# Editing an antibody against a Dinophyceae sulfhydryl oxidase

The target is a sulfhydryl oxidase from Dinophyceae, possibly a single domain of it.

Target sequence (residues written without a prefix): MSASLQTSNETTDICGAQWLLLWTTAAYSPEVPNRDEKEALETFFHKFQDLCRDGPYAHGYSRAVKEHGPPPVTSRRELMLWLCTAENRCLKAAGLATNRCRYFDLMSRWRYADGYL

Starting antibody Fv (heavy chain H: and light chain L:, each numbered sequentially): VH: DVQLQESGPSLVKPSQTLSLTCSVTGDSIRSRFWSWIRKFPGNRLEYMGFVFLKENIEYNPSLKSRISITRDTSKNQYYLDLNSVTTEDTATYYCANGELYYWGQGTLVTVSA VL: DIVLTQSPATLSVTPGNSVSLSCRASQSIIDFLHWYQQKSHESPRLLIKYATKSTSGIPSRFSGSGSGTDFTLSINSVETEDFGMYFCQQLLDDIFTFGGGTKLEIK

Predicted starting complex, target first:
Amino acid sequence: MSASLQTSNETTDICGAQWLLLWTTAAYSPEVPNRDEKEALETFFHKFQDLCRDGPYAHGYSRAVKEHGPPPVTSRRELMLWLCTAENRCLKAAGLATNRCRYFDLMSRWRYADGYL
Amino acid sequence: DVQLQESGPSLVKPSQTLSLTCSVTGDSIRSRFWSWIRKFPGNRLEYMGFVFLKENIEYNPSLKSRISITRDTSKNQYYLDLNSVTTEDTATYYCANGELYYWGQGTLVTVSA
Amino acid sequence: DIVLTQSPATLSVTPGNSVSLSCRASQSIIDFLHWYQQKSHESPRLLIKYATKSTSGIPSRFSGSGSGTDFTLSINSVETEDFGMYFCQQLLDDIFTFGGGTKLEIK
Repeated sequence: MSASLQTSNETTDICGAQWLLLWTTAAYSPEVPNRDEKEALETFFHKFQDLCRDGPYAHGYSRAVKEHGPPPVTSRRELMLWLCTAENRCLKAAGLATNRCRYFDLMSRWRYADGYL
Repeated sequence: DVQLQESGPSLVKPSQTLSLTCSVTGDSIRSRFWSWIRKFPGNRLEYMGFVFLKENIEYNPSLKSRISITRDTSKNQYYLDLNSVTTEDTATYYCANGELYYWGQGTLVTVSA
Repeated sequence: DIVLTQSPATLSVTPGNSVSLSCRASQSIIDFLHWYQQKSHESPRLLIKYATKSTSGIPSRFSGSGSGTDFTLSINSVETEDFGMYFCQQLLDDIFTFGGGTKLEIK
């Protein structure tokens, strides 16, 4: 697994908390959402604003939307790959190692379908 | 309705670069990933690679030294360049979305002297 | 590389009978497998997603089963329009691979 957010003991990391919400919302979305599910996902991901100001992820989601356009909600695969690319933008700007964006790895990391990882 | 259409030459000489265009209508290519696939004589399919965003491009390792996939969001097109072709690159080339749900009609490219 | 081996290479069937097509992976791909149909002079058409999930617009006579390394596409009551090539494809890796295909032809 590539570098990822840690949630074990750090409740004061606002950017971390916002990215955890983004990742878990995407990972538990349907693989191919129906019309109502797409509308809900669009509302969330298109209106989400990361207001945190500190660390490598500061404003990272909002900047990725501005540069790349909003994430696709047509499939969980595309949505999660978009998030991985957006996170890598933050990591690269901070001089940190980026993650390889492989859908299986992202699903294993962020969705508990197969139990503990 | 998303539609994909391949265009480019049908005949390429060995050692030249094969260059194809995929034109996409009915959706923007900006935030989605797009693939190239080819089918050889004898019905063997080979996934060539994809482009998603400028920092997320992956190529089949068998082609890595010769392949380039690029895009132009202002034209809603993406492209395949395959360098140094041989007769073994003769195939029908398809563009498709990244999950291979939608395919173009395919274009036969023959590589011969 | 994940290798997908399809069998048989050719399957002859009388319309109305049912058939099963096999795809075997060289390592576990969990349920990361799609099935495609390709008729002569047409592009591939997605039939089954993630081993078992139906695709909108595909007749219910097509179904998929299996997980891990062994996968099956079943066609109940084959119709004349079903003849053609069938491919499996893994999507566990970001560079996909395809099986060698099964030709379904009229007996």

All structures and binding changes here are a computational model's predictions, not laboratory observations.

## CDR-H1 and the surrounding loops

H:Ser31 hydrogen-bonds to the backbone of His68 and Pro70, while H:Glu58 has no steady contact. Would H:Ser31→Asn/H:Glu58→Leu be a predicted upgrade for binding?

Yes, the model predicts an upgrade, and this variant becomes the parent, the design that receives further edits. H:Asn31 keeps the Pro70 bond and rests against Gly69, and H:Leu58 grazes Arg102. Elsewhere, L:Asp94 gains a bond to the Tyr103 backbone and H:Arg32 loses one to Thr74. Neither edit can be credited alone.

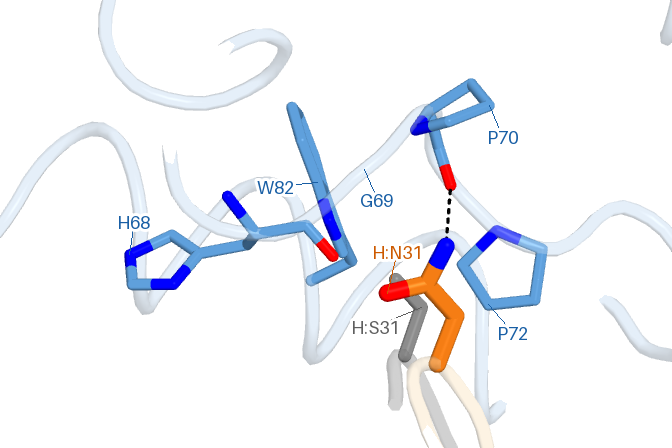
H:Ser31→Asn near His68, Gly69 and Pro70, with the old side chain gray, the new one orange and target residues blue. These views use one predicted model apiece and draw its polar contacts as dashes; the text counts only contacts that most of the models share.

H:Arg32 touches Thr74 and forms a salt bridge with Glu78. L:Asp94 bridges to Arg77, lies against Arg102 and bonds to the Tyr103 backbone. Is H:Arg32→Lys/L:Asp94→Glu predicted to bind worse than the parent?

Yes, it is expected to bind worse. H:Lys32 touches Pro72 and Glu78 without a salt bridge, L:Glu94 keeps only Arg102, and L:Leu91 loses Arg77. Both charges are preserved, so side-chain length and shape probably matter too.

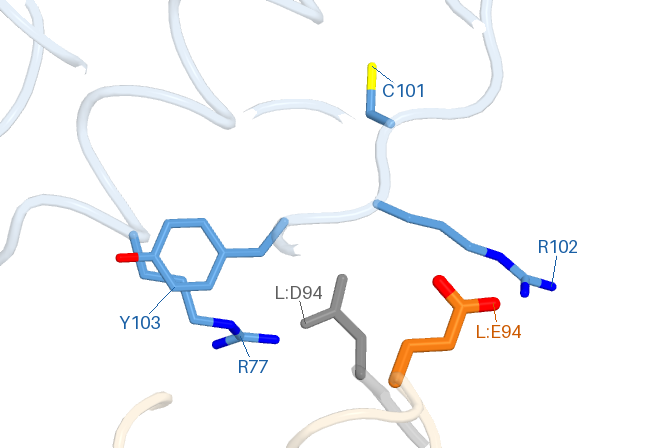
L:Asp94→Glu beside Arg77, Arg102 and Tyr103.

L:Phe32 lies against Tyr103, and L:Phe96 brushes Arg77. Is L:Phe32→Glu/L:Phe96→Tyr likely to strengthen binding?

No, it probably weakens it. L:Glu32 gains a salt bridge to Arg77 and a hydrogen bond to Tyr116, but leaves Tyr103 and sits near the like-charged Glu31. L:Tyr96 still only brushes Arg77. Repulsion and lost aromatic packing may outweigh the new bonds.

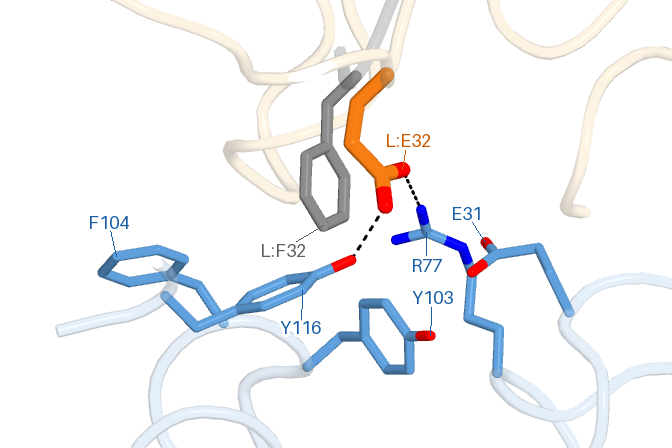
L:Phe32→Glu among Glu31, Arg77, Tyr103 and Tyr116.

H:Phe33 touches Glu78 and Leu81 and makes a backbone hydrogen bond to Glu78, while H:Asn56 bonds to Thr85. True or false: H:Phe33→Tyr/H:Asn56→Phe strengthens predicted binding.

False; computed binding is essentially unchanged, and the parent stays. H:Tyr33 repeats the old contacts, while H:Phe56 trades the hydrogen bond for packing against Leu81 and Cys101, perhaps an even exchange.

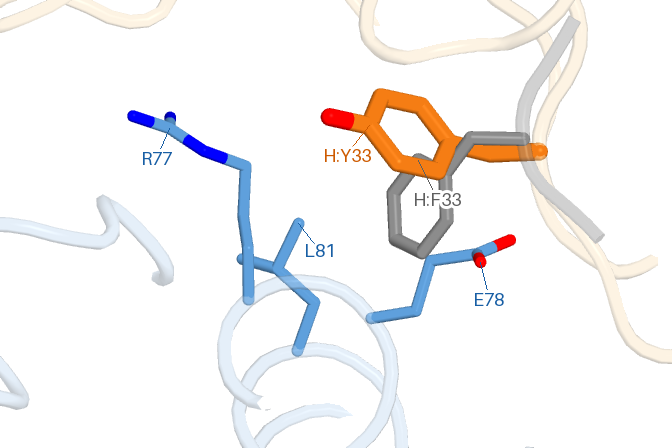
H:Phe33→Tyr beside Arg77, Glu78 and Leu81.

Suppose H:Arg32→Tyr replaces the residue that touches Thr74 and pairs with Glu78. Would that be a predicted upgrade?

No, a predicted downgrade. Tyrosine still reaches Thr74, but a neutral ring cannot form the salt bridge. That bridge, also missing with lysine, appears to matter.

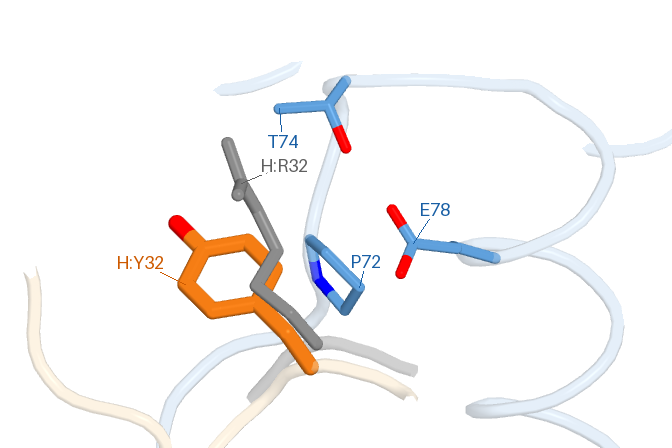
H:Arg32→Tyr near Pro72, Thr74 and Glu78.

## CDR-L3 and the heavy-chain loops

In the parent, H:Glu55 forms a salt bridge with Lys92, and L:Phe96 skims Arg77. Is H:Glu55→Asp/L:Phe96→Leu expected to bind worse?

Yes, far worse by prediction. The model cannot place this variant reliably, so there are no new contacts to read. The old ones are too modest to explain the drop, and either edit could be responsible.

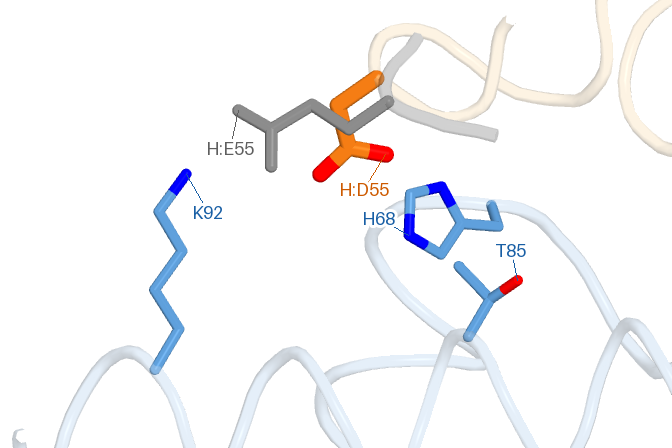
H:Glu55→Asp with His68, Thr85 and Lys92.

L:Asp94 engages Arg77, Arg102 and the Tyr103 backbone. Is L:Asp94→Trp likely to strengthen binding?

No, predicted binding falls sharply, and no dependable binding arrangement emerges. A bulky, uncharged ring is presumably a poor substitute for a small acid between two arginines.

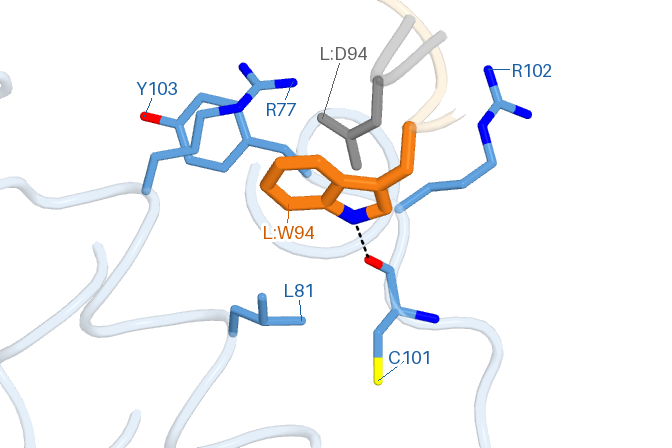
L:Asp94→Trp among Arg77, Leu81, Arg102 and Tyr103.

H:Phe52 rests against Trp82. H:Glu99, in CDR-H3, bonds to Ser75 and touches Arg77 and the like-charged Glu78. True or false: H:Phe52→Leu/H:Glu99→Asn strengthens modelled binding.

False; modelled binding gets much weaker. H:Leu52 keeps Trp82, but H:Asn99 only grazes Ser75 and Glu78, and H:Phe33 loses its backbone bond to Glu78. The shorter, neutral residue at H:99 is the likelier cause, though it is not tested alone.

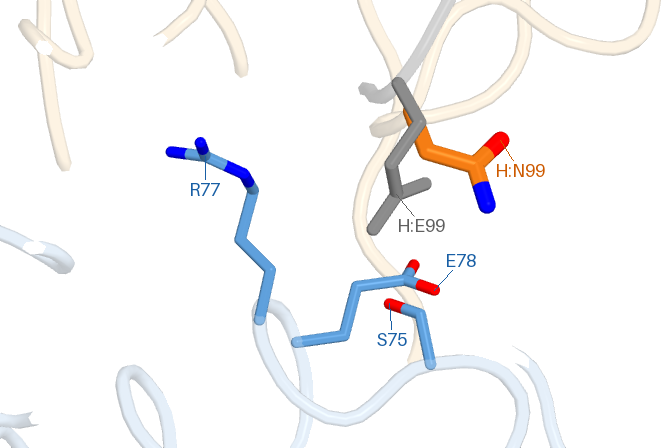
H:Glu99→Asn near Ser75, Arg77 and Glu78.

Suppose L:Asp94→Gly removes the side chain that pairs with Arg77, at the position that also meets Arg102 and Tyr103. Would the model call that an upgrade?

No, it predicts a large downgrade and finds no trustworthy placement. Glycine adds no bulk, so crowding cannot be the whole story at this position. The aspartate itself seems to be needed.

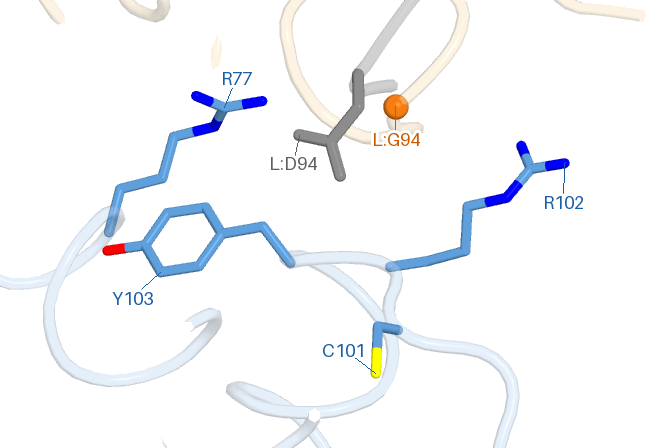
L:Asp94→Gly beside Arg77, Arg102 and Tyr103.

H:Leu53 nestles against His68 and Thr85. Is H:Leu53→Ile predicted to bind worse than the parent?

No, it is expected to bind about the same, and the edit is not kept. Isoleucine holds both contacts, and H:Phe52 adds Thr85. This spot seems to accept either branched hydrophobic shape.

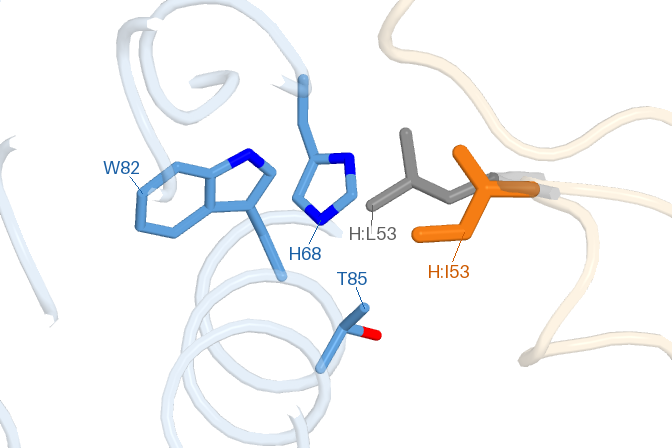
H:Leu53→Ile near His68, Trp82 and Thr85.

H:Asn31 meets Gly69 and the Pro70 backbone, while L:Asp94 holds Arg77, Arg102 and Tyr103. Is H:Asn31→Pro/L:Asp94→Leu likely to strengthen binding?

No, predicted binding is far weaker, and the complex cannot be modelled with confidence. Proline may distort CDR-H1, but the other edits at L:94 suggest that losing the aspartate could be enough.

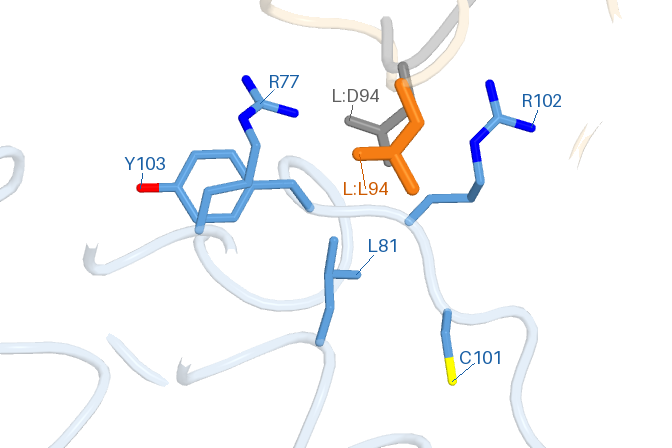
L:Asp94→Leu, with the variant laid onto the parent's pose, near Arg77, Arg102 and Tyr103.

## The heavy chain along the Leu81 helix

H:Lys54, in CDR-H2, has no steady contact with the target. True or false: H:Lys54→Gly strengthens predicted binding.

True, predicted binding improves, and this variant becomes the parent. Glycine makes no steady contact either, but H:Phe33 gains Arg77, H:Phe52 gains Leu81 and H:Leu53 gains Trp82. H:Asn31 loses Gly69, and H:Glu99 no longer sits close to Glu78's charge. Glycine's flexibility may let the loop settle against the helix.

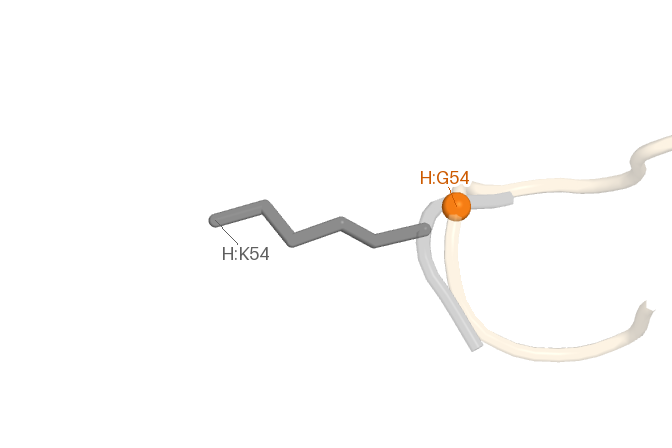
H:Lys54→Gly, with no target residue close enough to draw.

H:Phe33 now touches Arg77, Glu78 and Leu81, with its backbone bond to Glu78, and H:Phe52 touches Leu81 and Trp82. Would H:Phe33→Tyr/H:Phe52→Leu be a predicted upgrade?

Yes, the model predicts an upgrade, and both edits pass into the new parent. H:Tyr33 keeps Glu78 and Leu81, H:Leu52 keeps only Leu81, and H:Asn56 adds packing against Thr85. H:Glu99 loses a salt bridge to Arg77. These contacts do not explain the gain. Each edit has appeared in a discarded pair, so context evidently matters.

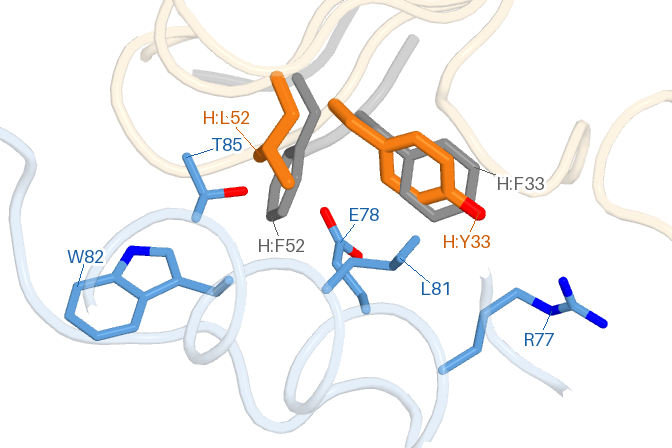
H:Phe33→Tyr/H:Phe52→Leu beside Glu78, Leu81 and Trp82.

## The light chain around Phe104

L:Leu92 leans against Phe104. Is L:Leu92→Ile predicted to bind worse than the parent?

Yes, it is expected to bind worse. Isoleucine still touches Phe104, so the contacts offer no explanation. Branching nearer the backbone may suit this loop less well.

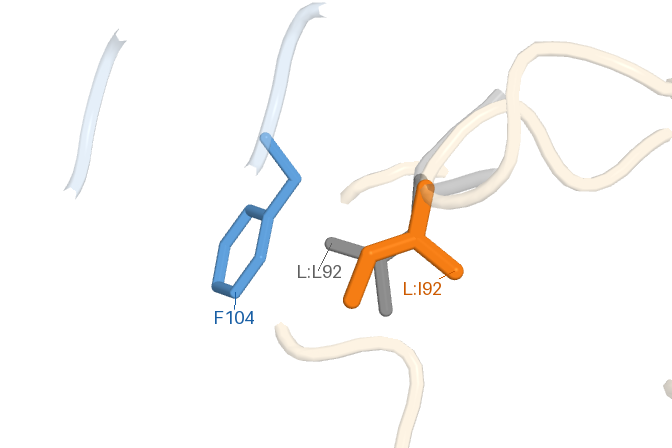
L:Leu92→Ile next to Phe104.

L:Ile30 also touches Phe104, while L:Leu91 lies against Arg77 and bonds to it through the backbone. Is L:Ile30→Arg/L:Leu91→Ser likely to strengthen binding?

No, it is probably neutral, and the parent stays. Arginine still covers Phe104, perhaps with its long carbon stem. Serine loses the packing but keeps the backbone bond, and H:Glu99 regains its salt bridge to Arg77, which may compensate.

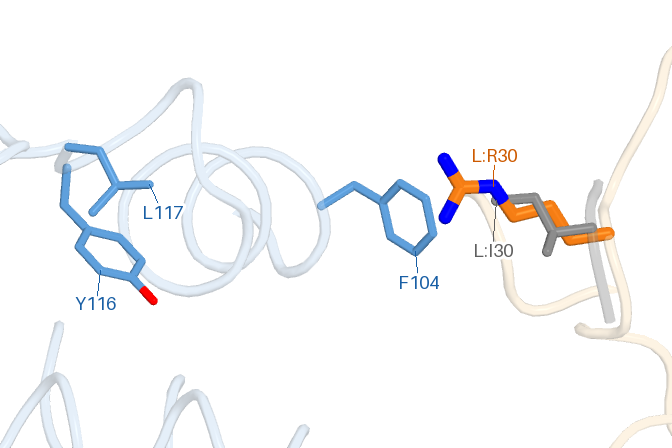
L:Ile30→Arg near Phe104, Tyr116 and Leu117.

## CDR-H2 around Thr85, with CDR-L2

H:Leu53 spans His68, Trp82 and Thr85, while L:Lys53 has no steady contact in this parent. True or false: H:Leu53→Thr/L:Lys53→Gln strengthens computed binding.

False; computed binding gets weaker. H:Thr53 keeps only His68, and L:Gln53 brushes Val32. Despite some new contacts nearby, H:Tyr33 loses its bond to Glu78 and H:Glu55 its bridge to Arg89. Threonine may be too small and polar for this patch, though the edits are not separated.

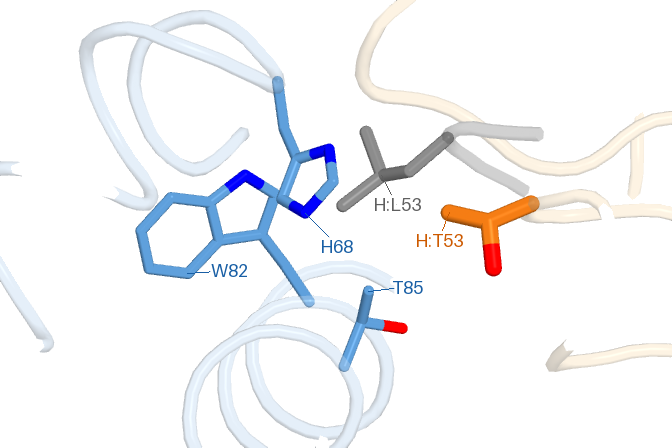
H:Leu53→Thr near His68, Trp82 and Thr85.

H:Glu55 now pairs with Arg89 but lies near the like-charged Glu67. Would H:Glu55→Leu be a predicted upgrade?

No, the prediction is more of a wash, and the parent stays. Leucine lies against Thr85 and Arg89. Added packing and relief from repulsion plausibly offset the lost salt bridge.

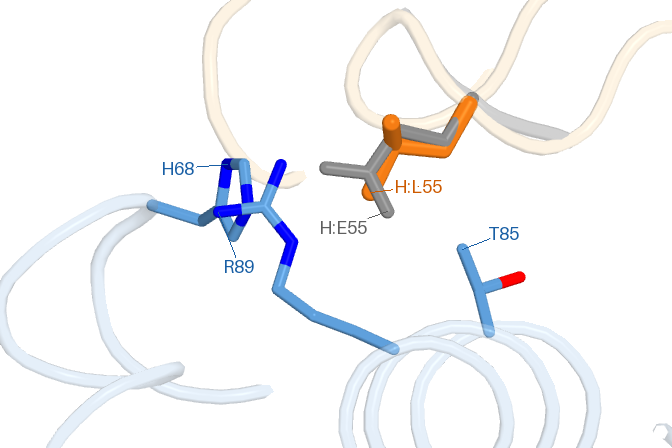
H:Glu55→Leu near His68, Thr85 and Arg89.

## What the predictions favor

The best design overall carries H:Ser31→Asn/H:Phe33→Tyr/H:Phe52→Leu/H:Lys54→Gly/H:Glu58→Leu. It is predicted to bind far better than the starting antibody, with a confidently modelled interface.

Final sequence: VH: DVQLQESGPSLVKPSQTLSLTCSVTGDSIRNRYWSWIRKFPGNRLEYMGFVLLGENILYNPSLKSRISITRDTSKNQYYLDLNSVTTEDTATYYCANGELYYWGQGTLVTVSA VL: DIVLTQSPATLSVTPGNSVSLSCRASQSIIDFLHWYQQKSHESPRLLIKYATKSTSGIPSRFSGSGSGTDFTLSINSVETEDFGMYFCQQLLDDIFTFGGGTKLEIK

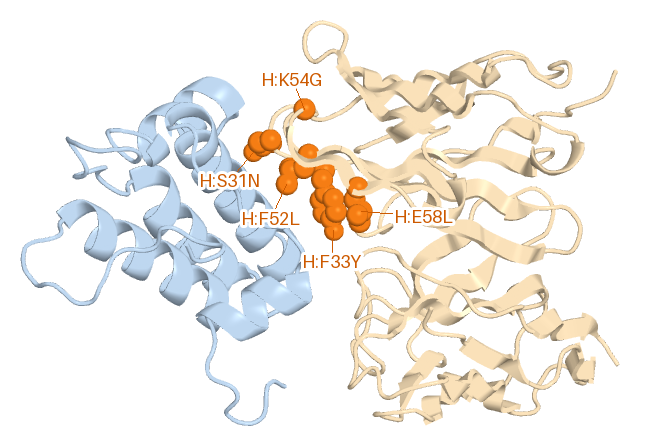
The final complex, with the target pale blue, the binder pale orange and side chains that differ from the start as orange spheres.

The predictions favor precisely placed charges around Arg77 and Glu78. Aspartate at L:94 has the strongest support, since every variant replacing it fares worse, even the one with glutamate. Arginine at H:32 pairs with Glu78, and glutamate at H:99 appears useful beside Ser75 and Arg77.

Along the Leu81 helix, they favor hydrophobic cover: an aromatic ring at H:33, leucine at H:52 alongside H:Tyr33, and leucine or isoleucine at H:53. Glycine at H:54 seems to help these neighbors settle, while H:55 accepts glutamate or leucine. H:Arg30 and H:Asn31 supply hydrogen bonds to the target backbone from Lys66 to Pro70. In the light chain, the model favors keeping L:Phe32 against Tyr103 and L:Leu92 against Phe104.

The predictions argue against removing the central salt bridges, placing an acid near Glu31, or shrinking H:53 to a polar residue, although the last two rest on paired edits. They also discourage assuming that a similar side chain is a safe one, as leucine and isoleucine are interchangeable at H:53 but not at L:92.